Client: The target is Ala-tRNA(Pro) hydrolase from Bacillaceae: MKVEQEQTVYDILDQLNISYTRYEHVPVFTVEEIRNLDTFIPGEHCKNLFLRNRKGDQHFLVIVSEARYVDLKRLSQLIDSTSLSLASSDRLNKHLNVNPGAVGPLGLINDMNKHVHVVLDSDLLDKDTINFHPNVNTATINLSVRDFRRLLVWTNNPTSYVKF

The starting nanobody, numbered sequentially rather than by an antibody scheme, is: QVQLQESGGGLVQPGGSLRLSCAASGFTSSILAMSWVRQAPGEGREWVSSIIVGNGTTYYDDSVKGRFTIARDNVKNTLYLLMDSLKSDDTAVYYCTTVFWDERFSDYHIVWGQGTQVTVSS

Folding the sequences together gives this model.
């Protein structure tokens, strides 16, 4: 199941003609843990937060630079949402079919209803390469920001570009 | 905000068994995952096993699969590591770690315990 889900990511990237480099590692749950790995992984590292509104009928995947502080109150105003909080592990599994620690835009492959709203740090668009989990927290893939944008177009979820 | 205390280490002969415990206190409802990490003398830290609190998914390093079992008591907020078929290579200080959501910073943070010594010696 989890191994098959990781392979599905690579099959889709290959179908889209997206080049990537795969780095295998121990399970990580935070960007801090990635920094402490023995394996150097080049490119931009991101915080990937899966949030919900107060009612819990709207979900957001927030993708920001690792160094950025995310003020959830300000963010809720910028995206015209009620207060935002971390979505539960059950909600994460329901909408993106990934475990905690594996959150990222490759989980959008599993969002058949395009329910999840992507909130993207606009500063990431100026970077060269970027890193995400391929729906497992035991690997990281590096790909160009250009191809990351092609992936987001392909998944076709609603997307907001935000200056944090 | 979260505090961890390990126990259950000691001296054991090869082939023996131990059960390590890690008691979590503080704001434990925000804990996402818990792990065991070990460090042998003169070596770097080596990840051993992890468990996701919400759904119980477990991960093991290849060197311990089939011999070690990670488990968590949700009521007591206690993490366990059952270690069977111990080898001299398993000699190390064993640390409990946790990843929790810190609402003050809207981010995840890691806390480490102080460690418990496991010695496997004939």
């Amino acid at each position: 199941m989890k191994v098959e889900q990781e392979q599905t990511v690579y099959d889709i990237l290959d179908q889209l003609n997206i080049s990537y480099t795969r780095y295998e590692h121990v399970p990580v749950f935070t960007v801090e843990e990635i920094r402490n790995l023995d394996t150097f992984i080049p490119g931009e590292h991101c915080k990937n937060l899966f949030l919900r509104n107060r009612k819990g009928d709207q979900h957001f995947l927030v993708i920001v630079s690792e160094a950025r502080y995310v003020d959830l109150k300000r963010l809720s105003q910028l995206i015209d949402s009620t207060s935002l909080s971390l979505a539960s592990s059950d909600r994460l599994n329901k909408h993106l079919n990934v475990n905690p620690g594996a959150v990222g835009p490759l989980g959008l492959i599993n969002d058949m209803n395009k329910h999840v709203h992507v909130v993207l740090d606009s500063d990431l668009l100026d970077k060269d390469t970027i890193n995400f989990h391929p729906n497992v927290n035991t690997a990281t893939i590096n790909l160009s920001v250009r191809d990351f944008r092609r992936l987001l177009v392909w998944t076709n979820n609603p997307t907001s570009y935000v200056k944090f | 905000q979260v505090q961890l205390q390990e126990s259950g280490g000691g001296l054991v002969q090869p082939g023996g068994s131990l059960r390590l415990s890690c008691a979590a206190s503080g704001f434990t409802s925000s804990i996402l995952a818990m792990s065991w990490v070990r460090q042998a003398p003169g070596e770097g830290r080596e990840w051993v096993s992890s468990i996701i609190v919400g759904n119980g998914t477990t991960y093991y390093d290849d060197s311990v699969k089939g011999r070690f079992t990670i488990a968590r008591d949700n009521v007591k907020n206690t993490l366990y590591l059952l270690m069977d078929s111990l080898k001299s290579d398993d000699t190390a200080v064993y640390y409990c770690t946790t990843v929790f959501w810190d609402e003050r910073f809207s981010d995840y943070h890691i806390v480490w315990g102080q460690g418990t010594q496991v010695t496997v010696s004939s």

Consultant: All structures and effects on binding here are computed estimates, untested by experiment.

Client: What does S29F+T57K+I110K do to the nanobody?

Consultant: It is predicted to weaken binding greatly. In the starting baseline, Ile110 in CDR3 rests against target Glu32 and Glu33, Thr57 in CDR2 grazes target Asn99, and Ser29 in CDR1 has no steady partner. The mutant cannot be placed reliably, and no single substitution can be blamed.

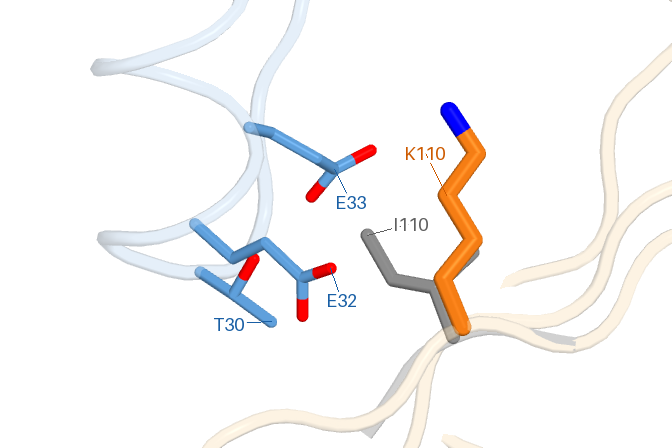
I110K is overlaid on the baseline pose near Thr30, Glu32 and Glu33, with the old side chain gray, the new one orange and target residues blue. Only one of the repeated predictions is pictured each time, with dashes for its possible hydrogen bonds; the text goes by what most predictions agree on, which may be fewer bonds.

Client: How about Y59L?

Consultant: That is a far poorer predicted binder. Tyr59 in CDR2 lies against target Pro27, and with leucine no dependable pose emerges. Aromatic rings stack well on proline, which leucine may be unable to imitate.

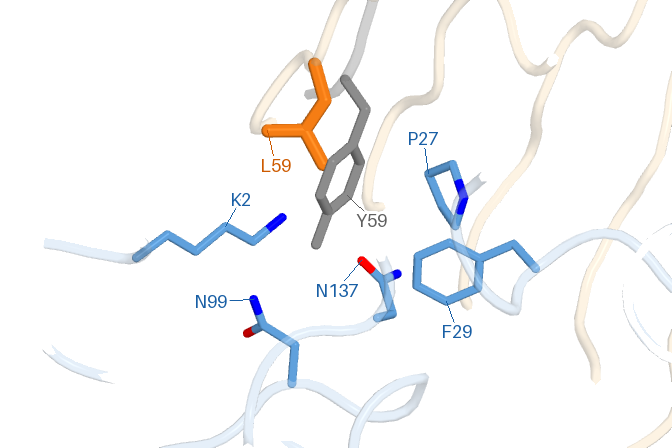
Y59L is shown with target Pro27, Phe29 and Asn137.

Client: And A33L+N55D+Y108P?

Consultant: Predicted binding weakens sharply. In the baseline, Ala33 in CDR1 meets target Phe29, Asn55 in CDR2 hydrogen-bonds to target Asn99, and Tyr108 in CDR3 touches target Thr30 and Leu86. The mutant's placement is uncertain, but leucine could crowd the first contact, and proline could distort CDR3.

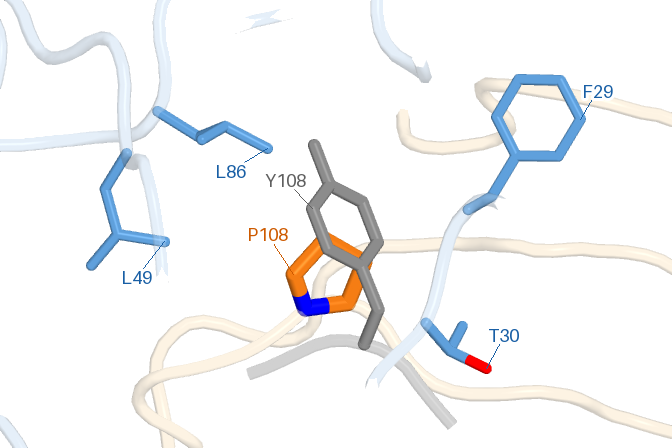
Y108P appears beside target Thr30 and Leu86.

Client: What happens with G54S+N55S+F105Y+I110K?

Consultant: This is a better predicted binder and becomes the baseline. Lys110 gives up isoleucine's contact with target Glu32 but still lies along target Glu33, adding a salt bridge to it. Ser54, unlike glycine, brushes target Ser89 and Pro100, while Tyr105 extends a faint contact with target Tyr69 to Val70. Ser55 loses the hydrogen bond to target Asn99, and Tyr108 leaves target Thr30. Charge pairing plausibly helps, though it is not isolated, and the same lysine does not rescue the first mutant.

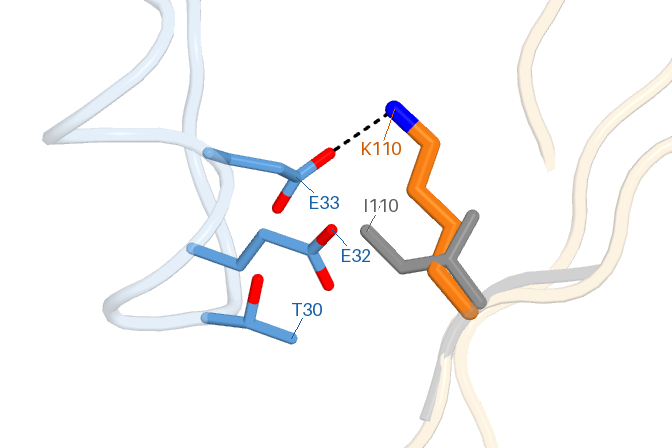
I110K is drawn with target Thr30, Glu32 and Glu33.

Client: What does A33I do on that background?

Consultant: It makes a much poorer predicted binder, with no trustworthy pose. The binder's Ala33 sits against target Phe29, and a branched side chain probably needs more room than that ring leaves.

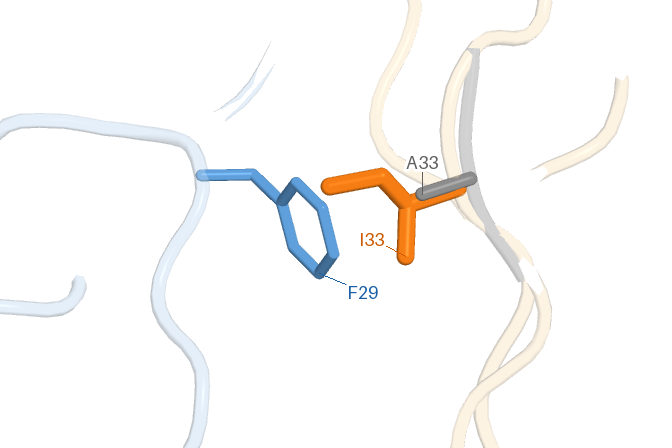
A33I is overlaid on the baseline pose beside target Phe29.

Client: How does S55Q+W101I+Y108P fare?

Consultant: It is predicted to weaken binding severely. In the baseline's CDR3, Trp101 covers target Leu49 and Leu86, and Tyr108 shares the latter, while Ser55 in CDR2 only skims target Asn99. The mutant's contacts are unresolved, but removing two aromatic rings likely strips cover from this hydrophobic patch.

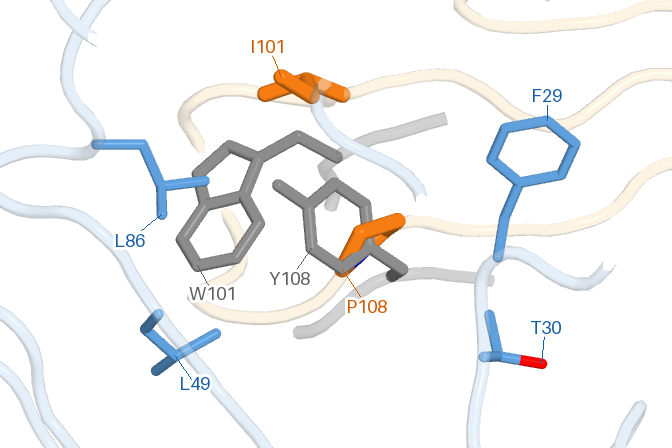
Y108P and W101I are shown near target Leu49 and Leu86.

Client: And S54G+S55D+W101F+K110R?

Consultant: The result is a far poorer predicted binder. Phe101 keeps target Leu86 but loses Leu49, and Gly54 drops serine's light contacts. Yet Arg110 preserves the salt bridge, Asp55 hydrogen-bonds to target Asn99, and Ser106 gains packing and a backbone hydrogen bond with target Val70. The smaller ring at 101 is a reasonable suspect, although the four substitutions cannot be separated.

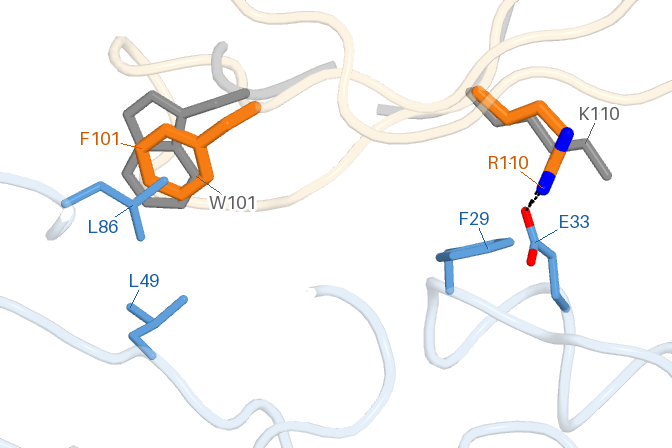
W101F and K110R appear with target Glu33, Leu49 and Leu86.

Client: What about S106A?

Consultant: It is predicted to strengthen binding and joins the baseline. Ser106 in CDR3 touches target Leu72, whereas alanine nestles against both Val70 and Leu72. These neighbors are nonpolar, so shedding a hydroxyl that is costly to bury probably improves the fit.

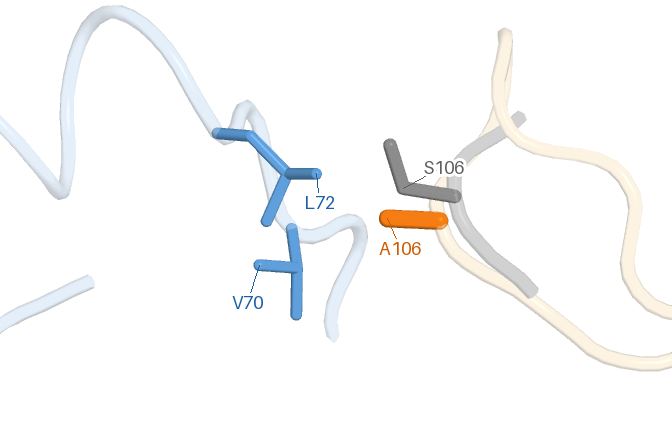
S106A is drawn beside target Val70 and Leu72.

Client: What comes of L32I+S55N+Y105W?

Consultant: A better predicted binder results, and all three substitutions carry forward. Asn55 restores the hydrogen bond to target Asn99. Trp105 settles against target Tyr69, where tyrosine merely grazes target Val70, and the unchanged Ser54 gains a hydrogen bond to target Ser89. In CDR1, Ile32 retains leucine's contact with target Pro100 but loses Phe29. The added hydrogen bonds and aromatic packing may outweigh that loss, but credit belongs to the set.

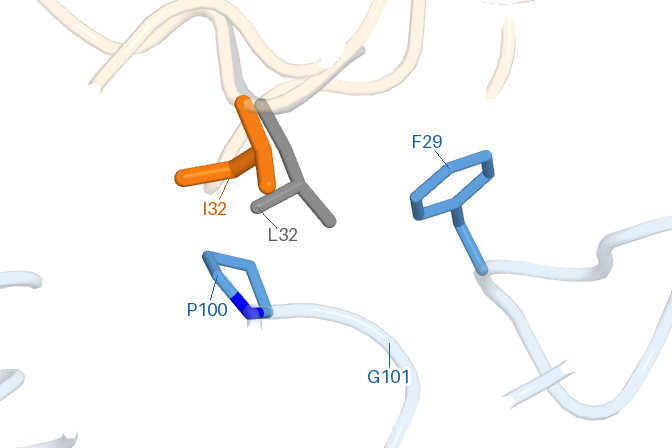
L32I is shown with target Phe29, Pro100 and Gly101.

Client: And A106S in this setting?

Consultant: Predicted binding becomes much weaker. The baseline's Ala106 contacts target Val70 and Leu72, and the serine mutant has no reliable pose. The direction fits a preference for a nonpolar group, but the contacts do not explain the size, since earlier designs accommodate serine.

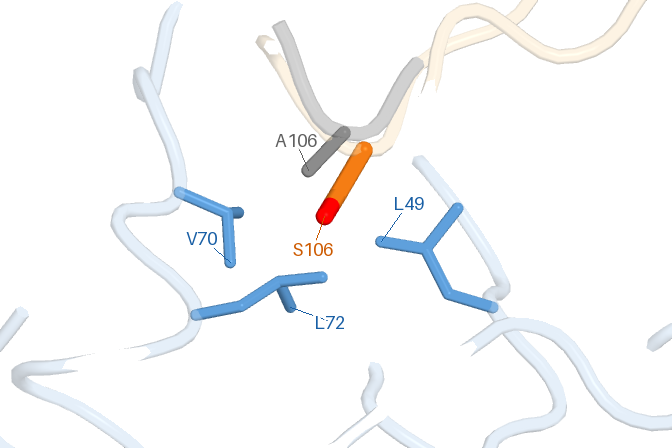
A106S is overlaid on the baseline pose near target Val70 and Leu72.

Client: How does A33V+N55S+Y59R compare?

Consultant: It is a much poorer predicted binder. In this baseline, Tyr59 lies against target Pro27 and Thr138 and hydrogen-bonds to Asn137; arginine manages only glancing contact with the latter two. Ser55 loses target Asn99, while Val33 still meets target Phe29. The lost CDR2 contacts are a likely cause, though valine may contribute.

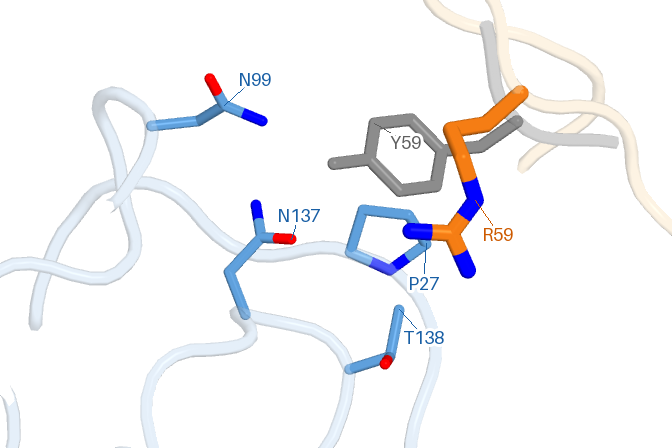
Y59R appears among target Pro27, Asn137 and Thr138.

Client: What is the effect of V99M?

Consultant: It is predicted to weaken binding substantially. Val99 in CDR3 touches target Phe29 and Thr30, and methionine keeps only Phe29. Further along the loop, Trp105 loses target Tyr69 and Ala106 loses target Val70, suggesting that the longer side chain shifts CDR3.

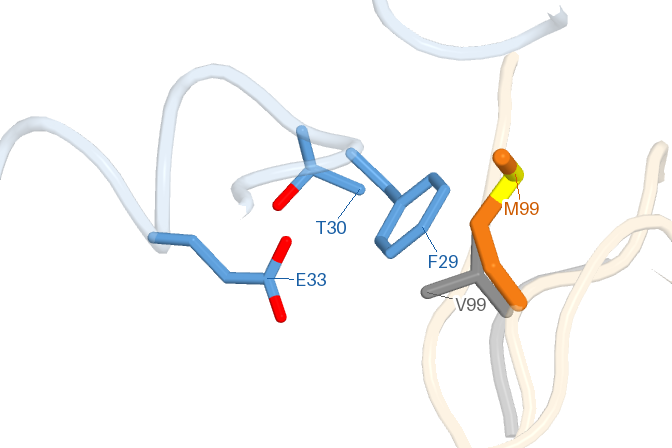
V99M is drawn with target Phe29, Thr30 and Glu33.

Client: What about I52F+W105V+K110E?

Consultant: This mutant is a far poorer predicted binder and cannot be positioned with confidence. The baseline's Ile52 in CDR2 fits among target Phe29, Asn99 and Pro100, where phenylalanine may be too bulky. Val105 offers target Tyr69 less surface than tryptophan, and Glu110 would face a like charge in target Glu33. Any of these could matter.

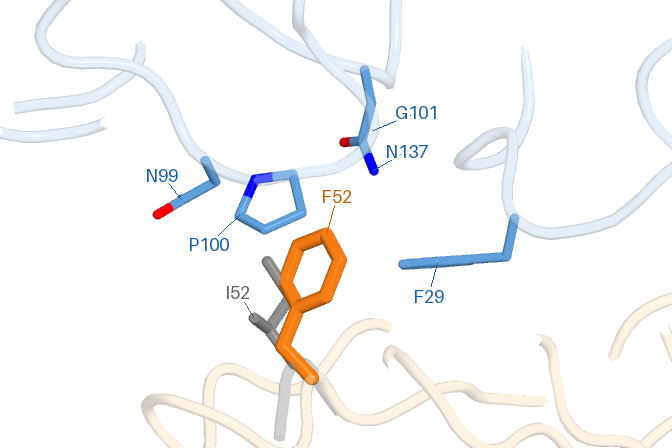
I52F is shown near target Phe29, Asn99 and Pro100.

Client: And Y108G?

Consultant: A large weakening of binding is predicted. Tyr108 leans on target Leu86, whereas glycine just brushes target Thr30, and the binder's Ile32 also loses target Pro100. Glycine removes the ring and adds flexibility, which may loosen the fit beyond its own loop.

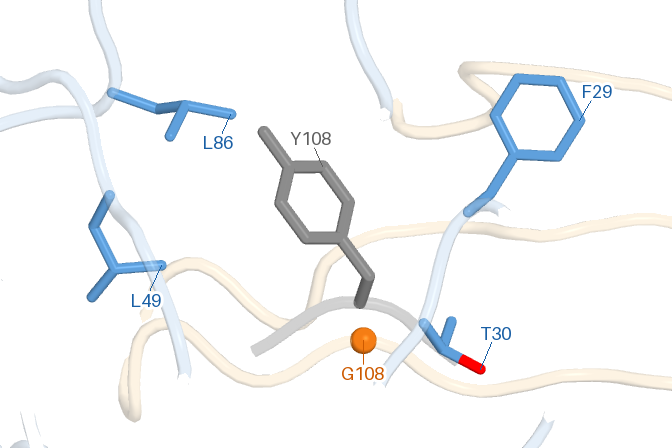
Y108G appears with target Thr30 and Leu86.

Client: How does I32L+I52P+S54R do?

Consultant: It is a much poorer predicted binder, without a credible pose. In the baseline, both isoleucines touch target Pro100, and Ser54 hydrogen-bonds to target Ser89. Earlier baselines tolerate Leu32, so suspicion falls more on proline reshaping CDR2 or arginine crowding a small polar contact.

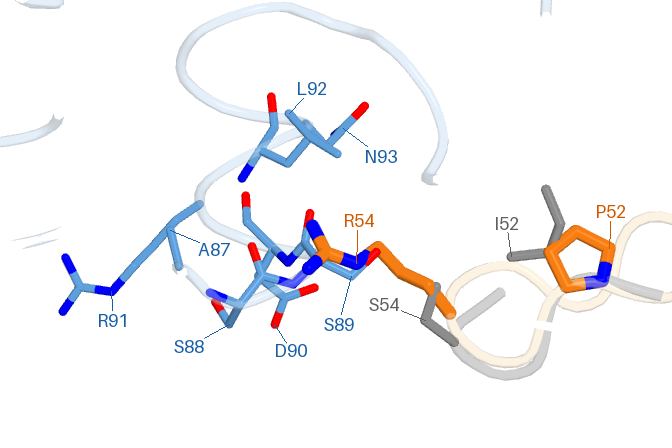
I52P and S54R are overlaid on the baseline pose near target Ser88, Ser89 and Asp90.

Client: What does W101L do?

Consultant: It is predicted to weaken binding greatly. Like phenylalanine earlier, Leu101 keeps target Leu86 but misses Leu49. Ala106 also loses target Val70, and Tyr108 loses target Leu86. Hydrophobicity alone seems insufficient: tryptophan's broad ring system apparently spans both target leucines and supports the surrounding loop.

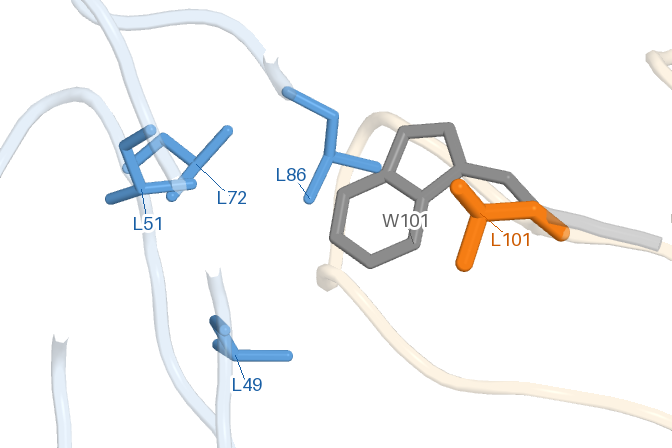
W101L is drawn among target Leu49, Leu51, Leu72 and Leu86.

Client: And R104K?

Consultant: Predicted binding is essentially unchanged, so the baseline keeps Arg104. Either side chain at this CDR3 position makes only marginal contact with target Tyr69, and a swap that preserves charge at the rim probably disturbs little.

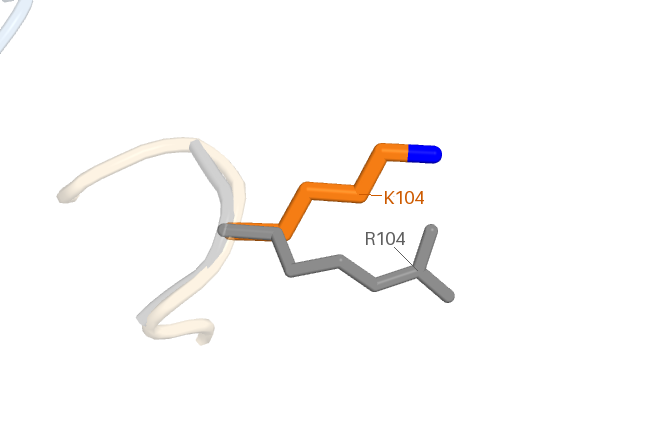
R104K is shown with no target residue close enough to draw.

Client: What about Y59D?

Consultant: That gives a far poorer predicted binder with no settled placement. Tyr59 supplies a ring for target Pro27 and Thr138 and a hydrogen bond to target Asn137. Short, charged aspartate is unlikely to do both jobs, consistent with the leucine and arginine mutants.

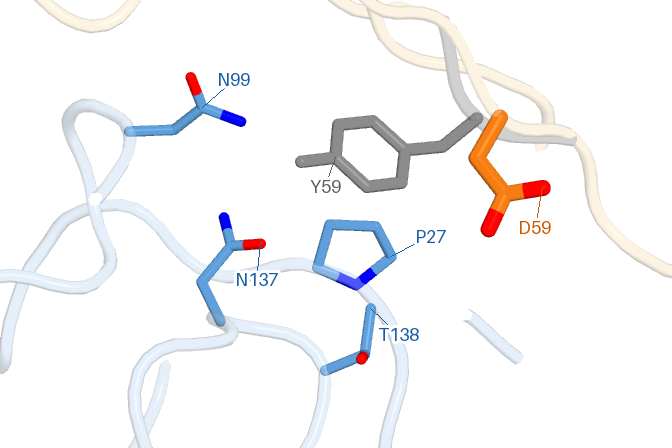
Y59D is overlaid on the baseline pose near target Pro27, Asn137 and Thr138.

Client: Which design comes out best overall?

Consultant: The one carrying L32I+G54S+F105W+S106A+I110K, a far better predicted binder than the start, with a confidently modeled interface: QVQLQESGGGLVQPGGSLRLSCAASGFTSSIIAMSWVRQAPGEGREWVSSIIVSNGTTYYDDSVKGRFTIARDNVKNTLYLLMDSLKSDDTAVYYCTTVFWDERWADYHKVWGQGTQVTVSS

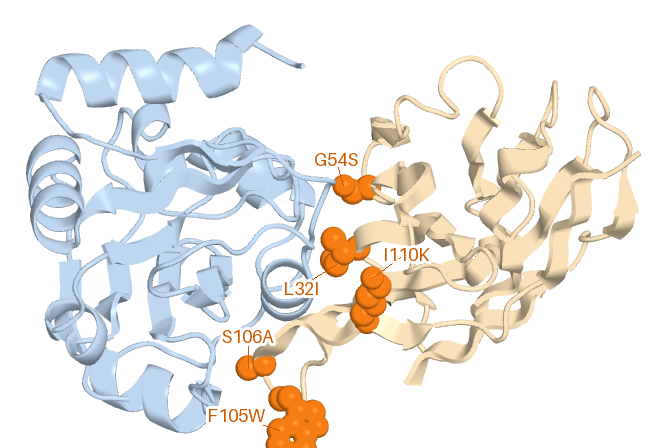
The final complex shows the target in pale blue, the binder in pale orange and side chains differing from the start as orange spheres.

Client: So what does this target want from a binder?

Consultant: The predictions favor large aromatics over its hydrophobic surfaces: binder Trp101 across target Leu49 and Leu86, Tyr108 on target Leu86, and Tyr59 on target Pro27 and Thr138, with a hydrogen bond to Asn137. They favor compact nonpolar side chains at the apparently tight spots: binder Ala33 and Val99 against target Phe29, and Ala106 against target Val70 and Leu72. Single substitutions support all six choices.

Evidence from combined substitutions also favors binder Ile52 beside target Phe29 and Pro100, Trp105 on target Tyr69, hydrogen bonds from binder Ser54 and Asn55 to target Ser89 and Asn99, and binder Lys110 opposite target Glu33. The binder's Asp107 pairs with target Lys47, and its framework Trp47 covers target Val26 and Pro27, though neither is varied.

On the binder, the predictions argue against shrinking the aromatics, enlarging positions 33 or 99 and making 106 polar, and more tentatively against proline at 52 or 108 and a negative charge at 110.